# Nanobody variants against an Anoxybacillus monooxygenase

The target is antibiotic biosynthesis monooxygenase from Anoxybacillus.

Target sequence: MKTYRVCWNSFVEDGSVLQGRSLVYAHSPEEAIKQVITKKMKEYRLRPEWMRIESVLELQDLHESENGTDD

Starting nanobody, numbered sequentially rather than by an antibody scheme: ELQLVESGGGLVQAGGSLTVSCAASGRSLLLFAMAWSRQAPGKERELVAGIDLFDITLYADTVKGRFTISRDNAKNTLYLQMNSLKPEDTAMYYCAAFRKVRAPRLEEFEYWGQGTQVTVSG

Computed backbone of the complex, before any changes:
């Protein structure tokens, strides 16, 4: 499992734009995108034709910093 | 910016098989809904196959069961496997991309390649 930051936006029913950055654990960037789309479409009642994924970034695994030495 | 380049077209006899490819550069395909369309001389462009960010696929009735759309995000490439080809499949084949989870209509696709010619002789 890896940590991904997924940046996304979507139109909503009232014509405004919703933007977000989501942290997810997944085995691949494809899985990370699917998790975010599923969760956010349900949470905000978005349609797939409204939603865009702007980026997916694999982040450094937090376990590399579990000793508190990176900061 | 996303750029799309098709390849793999050619002359094939009726009943044969062919795979066309669409290489993407500039952006990752995993962010786009993708499609193949085709246009024969004197005819309107028509959707052949589409694939969304969930890998849900859609096919034109005229190709269903014979064509398979797929993508390889590691190679940043979209594919169309064409089996049991017919002379009526002769057309310029275009790769297309749309910057949403799913494209509602063929006319909404924003990025297009230059096409690859597929010619099926009887």
């Amino acid at each position: 499992m890896k940590t991904y930051r997924v940046c996304w936006n979507s139109f909503v029913e009232d014509g405004s734009v919703l933007q977000g950055r989501s942290l997810v654990y997944a085995h691949s960037p494809e899985e990370a995108i699917k998790q975010v789309i599923t969760k956010k479409m349900k949470e905000y009642r978005l349609r797939p034709e409204w939603m865009r994924i702007e980026s997916v970034l694999e982040l450094q695994d937090l376990h590399e910093s579990e000793n508190g030495t990176d900061d | 910016e996303l750029q799309l380049v098709e390849s793999g077209g050619g002359l094939v006899q009726a009943g044969g098989s062919l795979t066309v490819s669409c290489a993407a550069s500039g952006r990752s395909l995993l962010l786009f809904a993708m499609a193949w369309s085709r246009q024969a001389p004197g005819k309107e462009r028509e959707l052949v196959a589409g694939i969304d960010l969930f890998d849900i696929t859609l096919y034109a009735d005229t190709v269903k069961g014979r064509f398979t759309i797929s993508r390889d995000n590691a190679k940043n490439t979209l594919y169309l496997q064409m089996n049991s080809l017919k002379p009526e499949d002769t057309a310029m084949y275009y790769c297309a991309a749309f910057r949403k989870v799913r494209a509602p209509r063929l006319e909404e696709f924003e990025y297009w390649g230059q096409g690859t010619q597929v010619t099926v002789s009887g």

All structures and binding changes here are computed predictions, not measurements.

## 1. L30F+P104R

In the starting nanobody, the first reference, CDR1 Leu30 rests on target Pro29 and Ile33, and CDR3 Pro104 on target Glu49. The variant is predicted to bind more tightly and becomes the reference. Phe30 additionally reaches target Glu30 and Val56, while Arg104 forms a salt bridge with Glu49. Either gain may outweigh the polar contacts lost elsewhere.

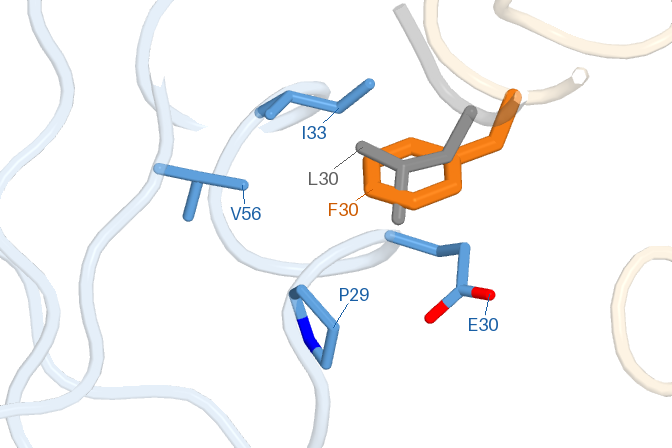
L30F beside target Pro29, Glu30, Ile33 and Val56, with the old side chain gray, the new orange and target residues blue. Here and below, any dashes link polar atoms that lie close in one sampled model; the text follows the consensus of the predictions, so the two can differ.

## 2. F30S+K100S

Binder Phe30 covers the patch around target Ile33, and Lys100 lies along target Glu49, Met51 and Arg52. Predicted binding is much weaker. Ser100 hydrogen-bonds to the target backbone, but Ser30 touches only target Glu30, suggesting that lost nonpolar packing is the main cost.

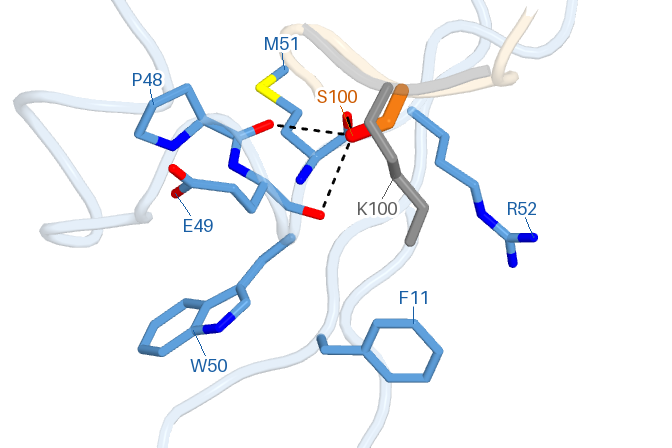
K100S beside target Phe11 and Pro48 through Arg52.

## 3. L53K+E108D

CDR2 Leu53 sits against target Ile33 and Ile37, while CDR3 Glu108 grazes target Glu49. The pair is expected to reduce affinity sharply, and no reliable binding pose emerges. Placing a charged lysine against a nonpolar helix face is a plausible cause.

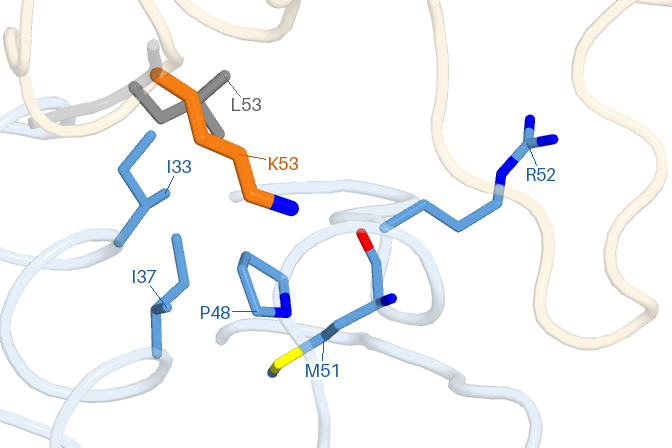
L53K overlaid on the reference pose, near target Ile33, Ile37 and Met51.

## 4. F54Q+V101W

Binder Phe54 contacts target Lys34 and Ile37. Val101 nestles among target Ile37, Pro48 and Met51, making backbone hydrogen bonds to the latter two. This variant is predicted to bind far more weakly, with no dependable placement. Tryptophan may be too large for the valine's niche, and glutamine may cover the helix poorly.

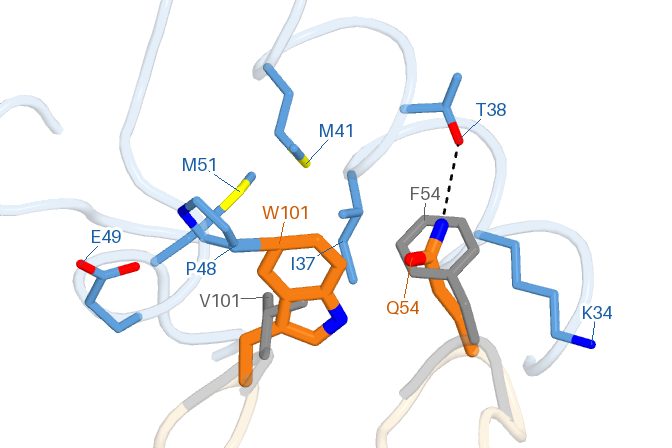
V101W and F54Q near target Lys34, Ile37, Pro48 and Met51.

## 5. L53I+R102K+R104S

Binder Leu53 touches target Ile33 and Ile37, Arg102 bonds through its backbone to target Pro48, and Arg104 pairs with target Glu49. Together the edits are predicted to be very harmful. Lys102 preserves the backbone bond, but Ile53 keeps only Ile37 and Ser104 gives up the salt bridge. Both losses may contribute.

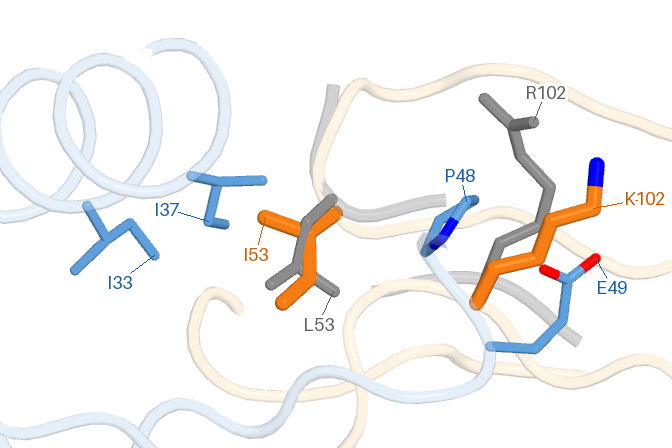
L53I and R102K with target Ile33, Ile37, Pro48 and Glu49.

## 6. L29I+F98S

Neither Leu29 in CDR1 nor Phe98 in CDR3 consistently touches the target. The edits are expected to enhance affinity, and both enter the reference. The new residues also lack steady contacts, but binder Arg99 gains a backbone-to-backbone bond with target Ile53 and a salt bridge with Glu54, while some other contacts disappear. The loops may settle differently, though the contacts offer no direct explanation.

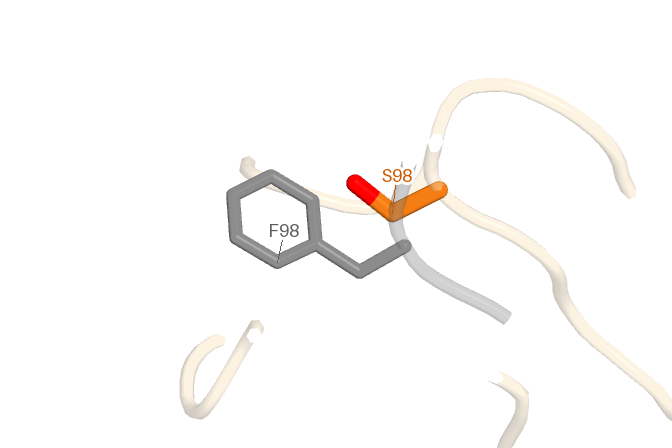
F98S, with no target residue near enough to draw.

## 7. F30K+V101W+R104K

Binder Phe30 covers the target's Ile33 patch, Val101 fits between target Ile37, Pro48 and Met51, and Arg104 pairs with target Glu49. Predicted binding is far weaker, and the pose is uncertain. V101W is shared with variant 4, which points to crowding, although a charge at position 30 could also hurt.

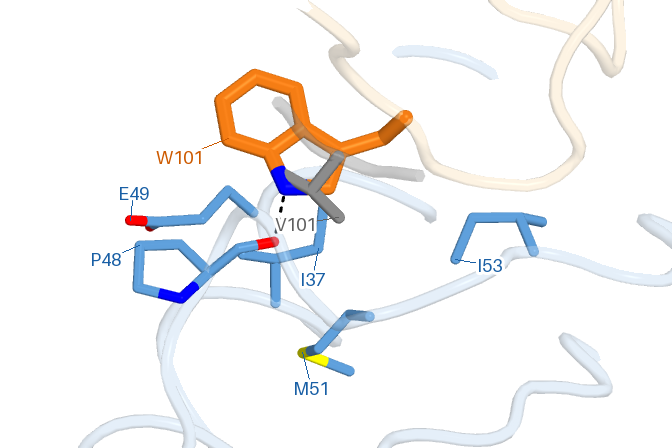
V101W among target Ile37, Pro48, Glu49, Met51 and Ile53.

## 8. L53W+D55W

Binder Leu53 leans on target Ile37, while Asp55 has no persistent partner in this reference. The variant is predicted to bind much more weakly and cannot be placed with confidence. Two bulky indole rings may keep CDR2 from seating against the helix.

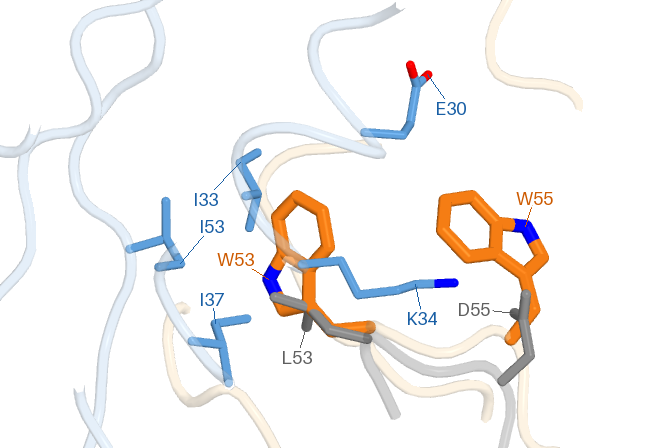
L53W and D55W near target Ile33, Lys34, Ile37 and Ile53.

## 9. F30Y+R102Y

Binder Phe30 contacts target Pro29, Glu30, Ile33 and Val56, and Arg102 holds target Pro48. A large reduction in affinity is expected. Both tyrosines retain those contacts, but target Glu49 loses its bonds to binder Lys100 and Arg104. That loss, or burial of the Tyr30 hydroxyl, may explain part of the drop.

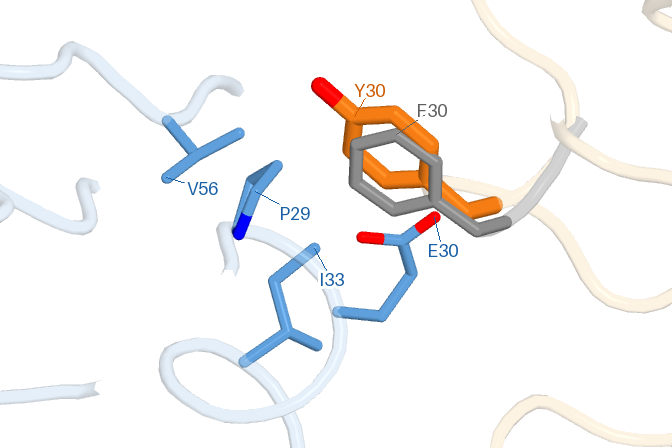
F30Y against target Pro29, Glu30, Ile33 and Val56.

## 10. F30Y+R102Y+E110R

The same two edits are joined by one at binder Glu110, which forms a salt bridge with target Arg52. Predicted binding is far weaker than the reference's. Unlike variant 9, this one has no reliable pose, plausibly because Arg110 turns attraction to Arg52 into repulsion.

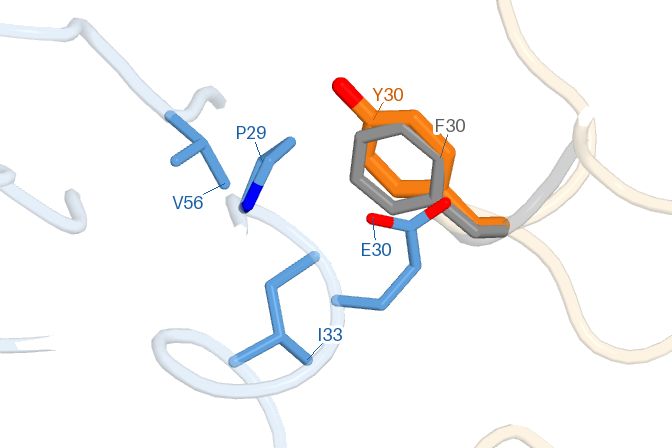
F30Y with target Pro29, Glu30, Ile33 and Val56.

## 11. R27N+F30V

Binder Arg27 hydrogen-bonds to the backbone of target Glu54, and Phe30 spans the target's Ile33 patch. The combination is predicted to be harmful. Asn27 finds no lasting partner and Val30 reaches only target Glu30, so both side chains are probably too short.

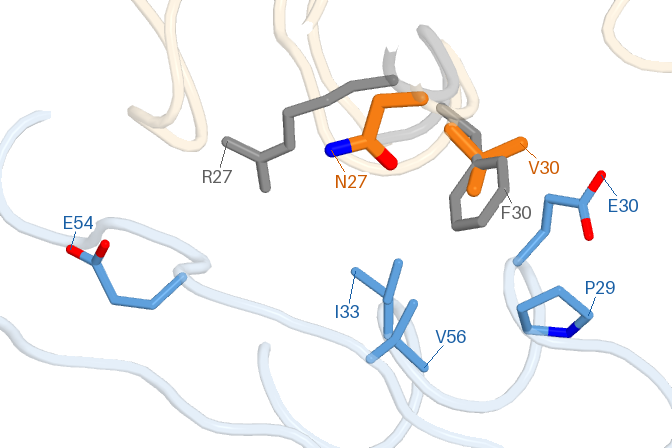
F30V and R27N near target Pro29, Glu30, Ile33, Glu54 and Val56.

## 12. L53N+R99K

Binder Leu53 meets target Ile37, while Arg99 runs along the target strand at Arg52, Ile53 and Glu54. These edits are expected to reduce affinity greatly. Both new residues keep the same partners, so the contacts do not explain the result. Polar asparagine may pay to shed water against Ile37, or lysine may substitute poorly for arginine's flat guanidinium group.

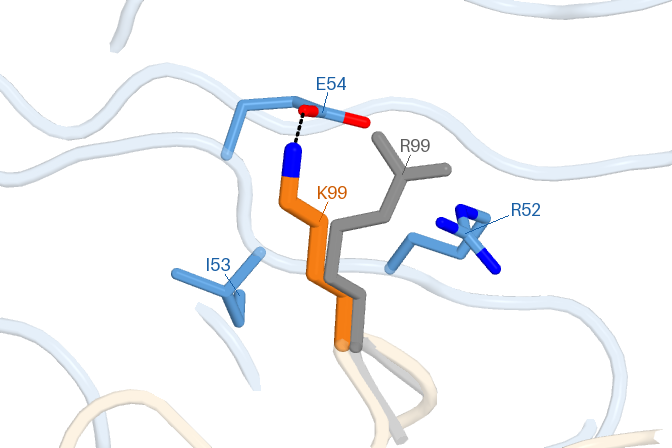
R99K alongside target Arg52, Ile53 and Glu54.

## 13. F30L+F54L+K100S

Binder Phe30 covers the target's Ile33 patch, Phe54 lies on target Lys34 and Ile37, and Lys100 bonds to the backbone of target Glu49. Predicted binding is stronger, making this the reference. Leu30 keeps Ile33, Leu54 keeps both partners, and Ser100 retains the hydrogen bond. Binder Leu31 and Leu53 now reach target Ile53, and Asp55 pairs with target Lys34. Smaller side chains may let these neighbors approach more closely.

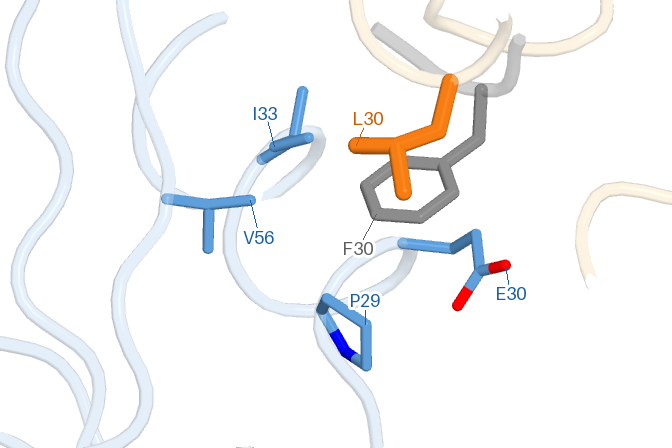
F30L beside target Pro29, Glu30, Ile33 and Val56.

## 14. S100A+F109Y+E110D

Binder Ser100 bonds to the backbone of target Glu49, Phe109 has no regular contact, and Glu110 pairs with target Arg52. The edits are predicted to be harmless but bring no clear gain, so the reference stands. The hydrogen bond and salt bridge both disappear, while binder Leu30 and Arg99 gain contacts. The lost bonds thus appear dispensable or readily offset.

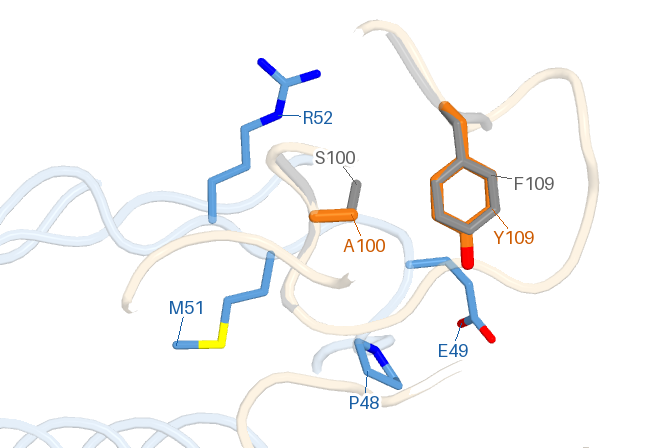
S100A and F109Y, with target Pro48, Glu49, Met51 and Arg52.

## 15. L53A+L58Y

Binder Leu53 bridges target Ile37 and Ile53, whereas Leu58 makes no sustained contact. The variant is predicted to bind more weakly. Ala53 only brushes target Lys34 and Ile37, and Tyr58 gains no partner, so lost packing at position 53 is the likelier cause.

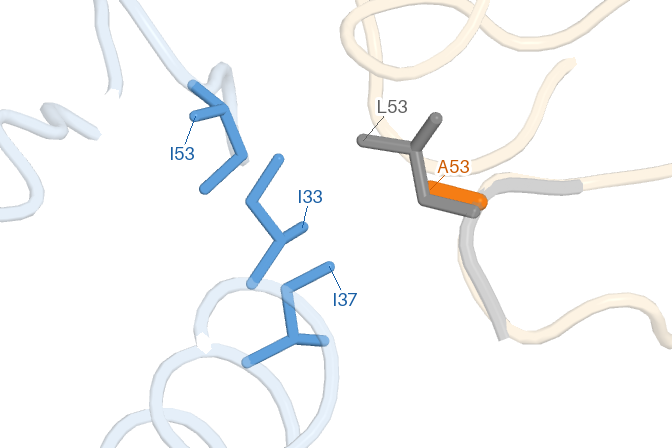
L53A facing target Ile33, Ile37 and Ile53.

## 16. L30S+L31F

Binder Leu30 touches target Ile33, and Leu31 touches target Ile53. Predicted binding is much weaker. Phe31 spreads over target Ile33, Ile53, Ser55 and Val56, but Ser30 meets only Glu30, and binder Leu53 loses target Ile53. The ring apparently cannot make up for a polar residue at 30, and may itself disturb CDR2.

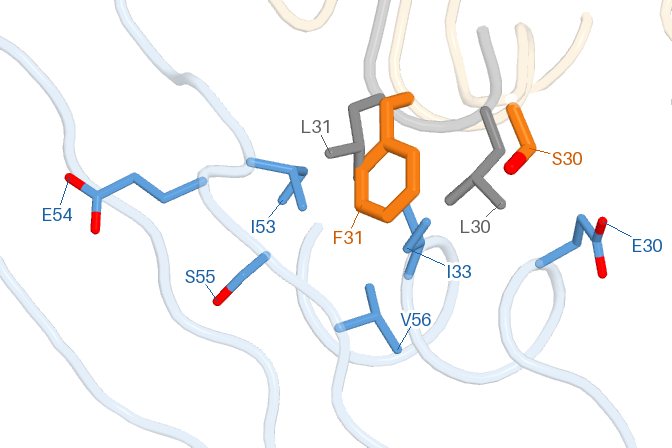
L31F and L30S near target Glu30, Ile33, Ile53, Ser55 and Val56.

## What the predictions favor

Variant 13 is the best overall and is predicted to bind far more tightly than the start. It carries L29I+F54L+F98S+K100S+P104R, with position 30 back at leucine.

Final sequence: ELQLVESGGGLVQAGGSLTVSCAASGRSILLFAMAWSRQAPGKERELVAGIDLLDITLYADTVKGRFTISRDNAKNTLYLQMNSLKPEDTAMYYCAASRSVRARRLEEFEYWGQGTQVTVSG

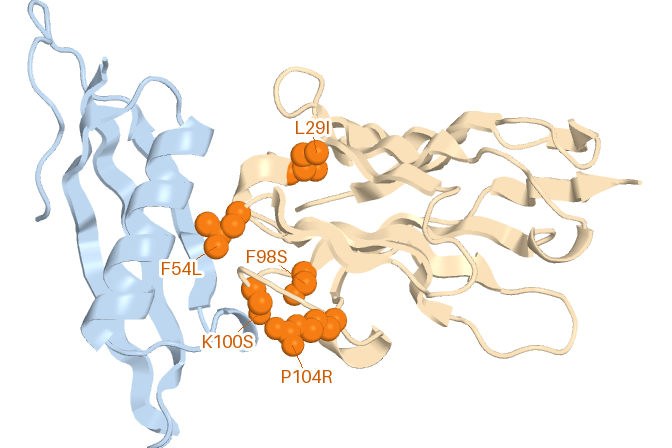
The final complex, with the target pale blue, the binder pale orange and side chains that differ from the start as orange spheres.

Every variant combines edits, so preferences at single positions are inferences. The predictions favor medium-sized nonpolar side chains over target Ile33, Ile37 and Ile53: leucines at binder positions 30, 31, 53 and 54, with phenylalanine also workable at 30 and 54. In CDR3 they favor compact Val101, whose backbone bonds to target Pro48 and Met51, with Arg102 also holding Pro48 and Arg99 lying along the strand. Position 100 can be small, and Ile29 with Ser98 appears to help indirectly.

Around this core, the models favor complementary charges: binder Asp55 with target Lys34, Arg104 with Glu49 and, less critically, Glu110 with Arg52. They disfavor short or polar side chains at 30, every tested replacement of binder Leu53, tryptophan at 101 and a positive charge at 110.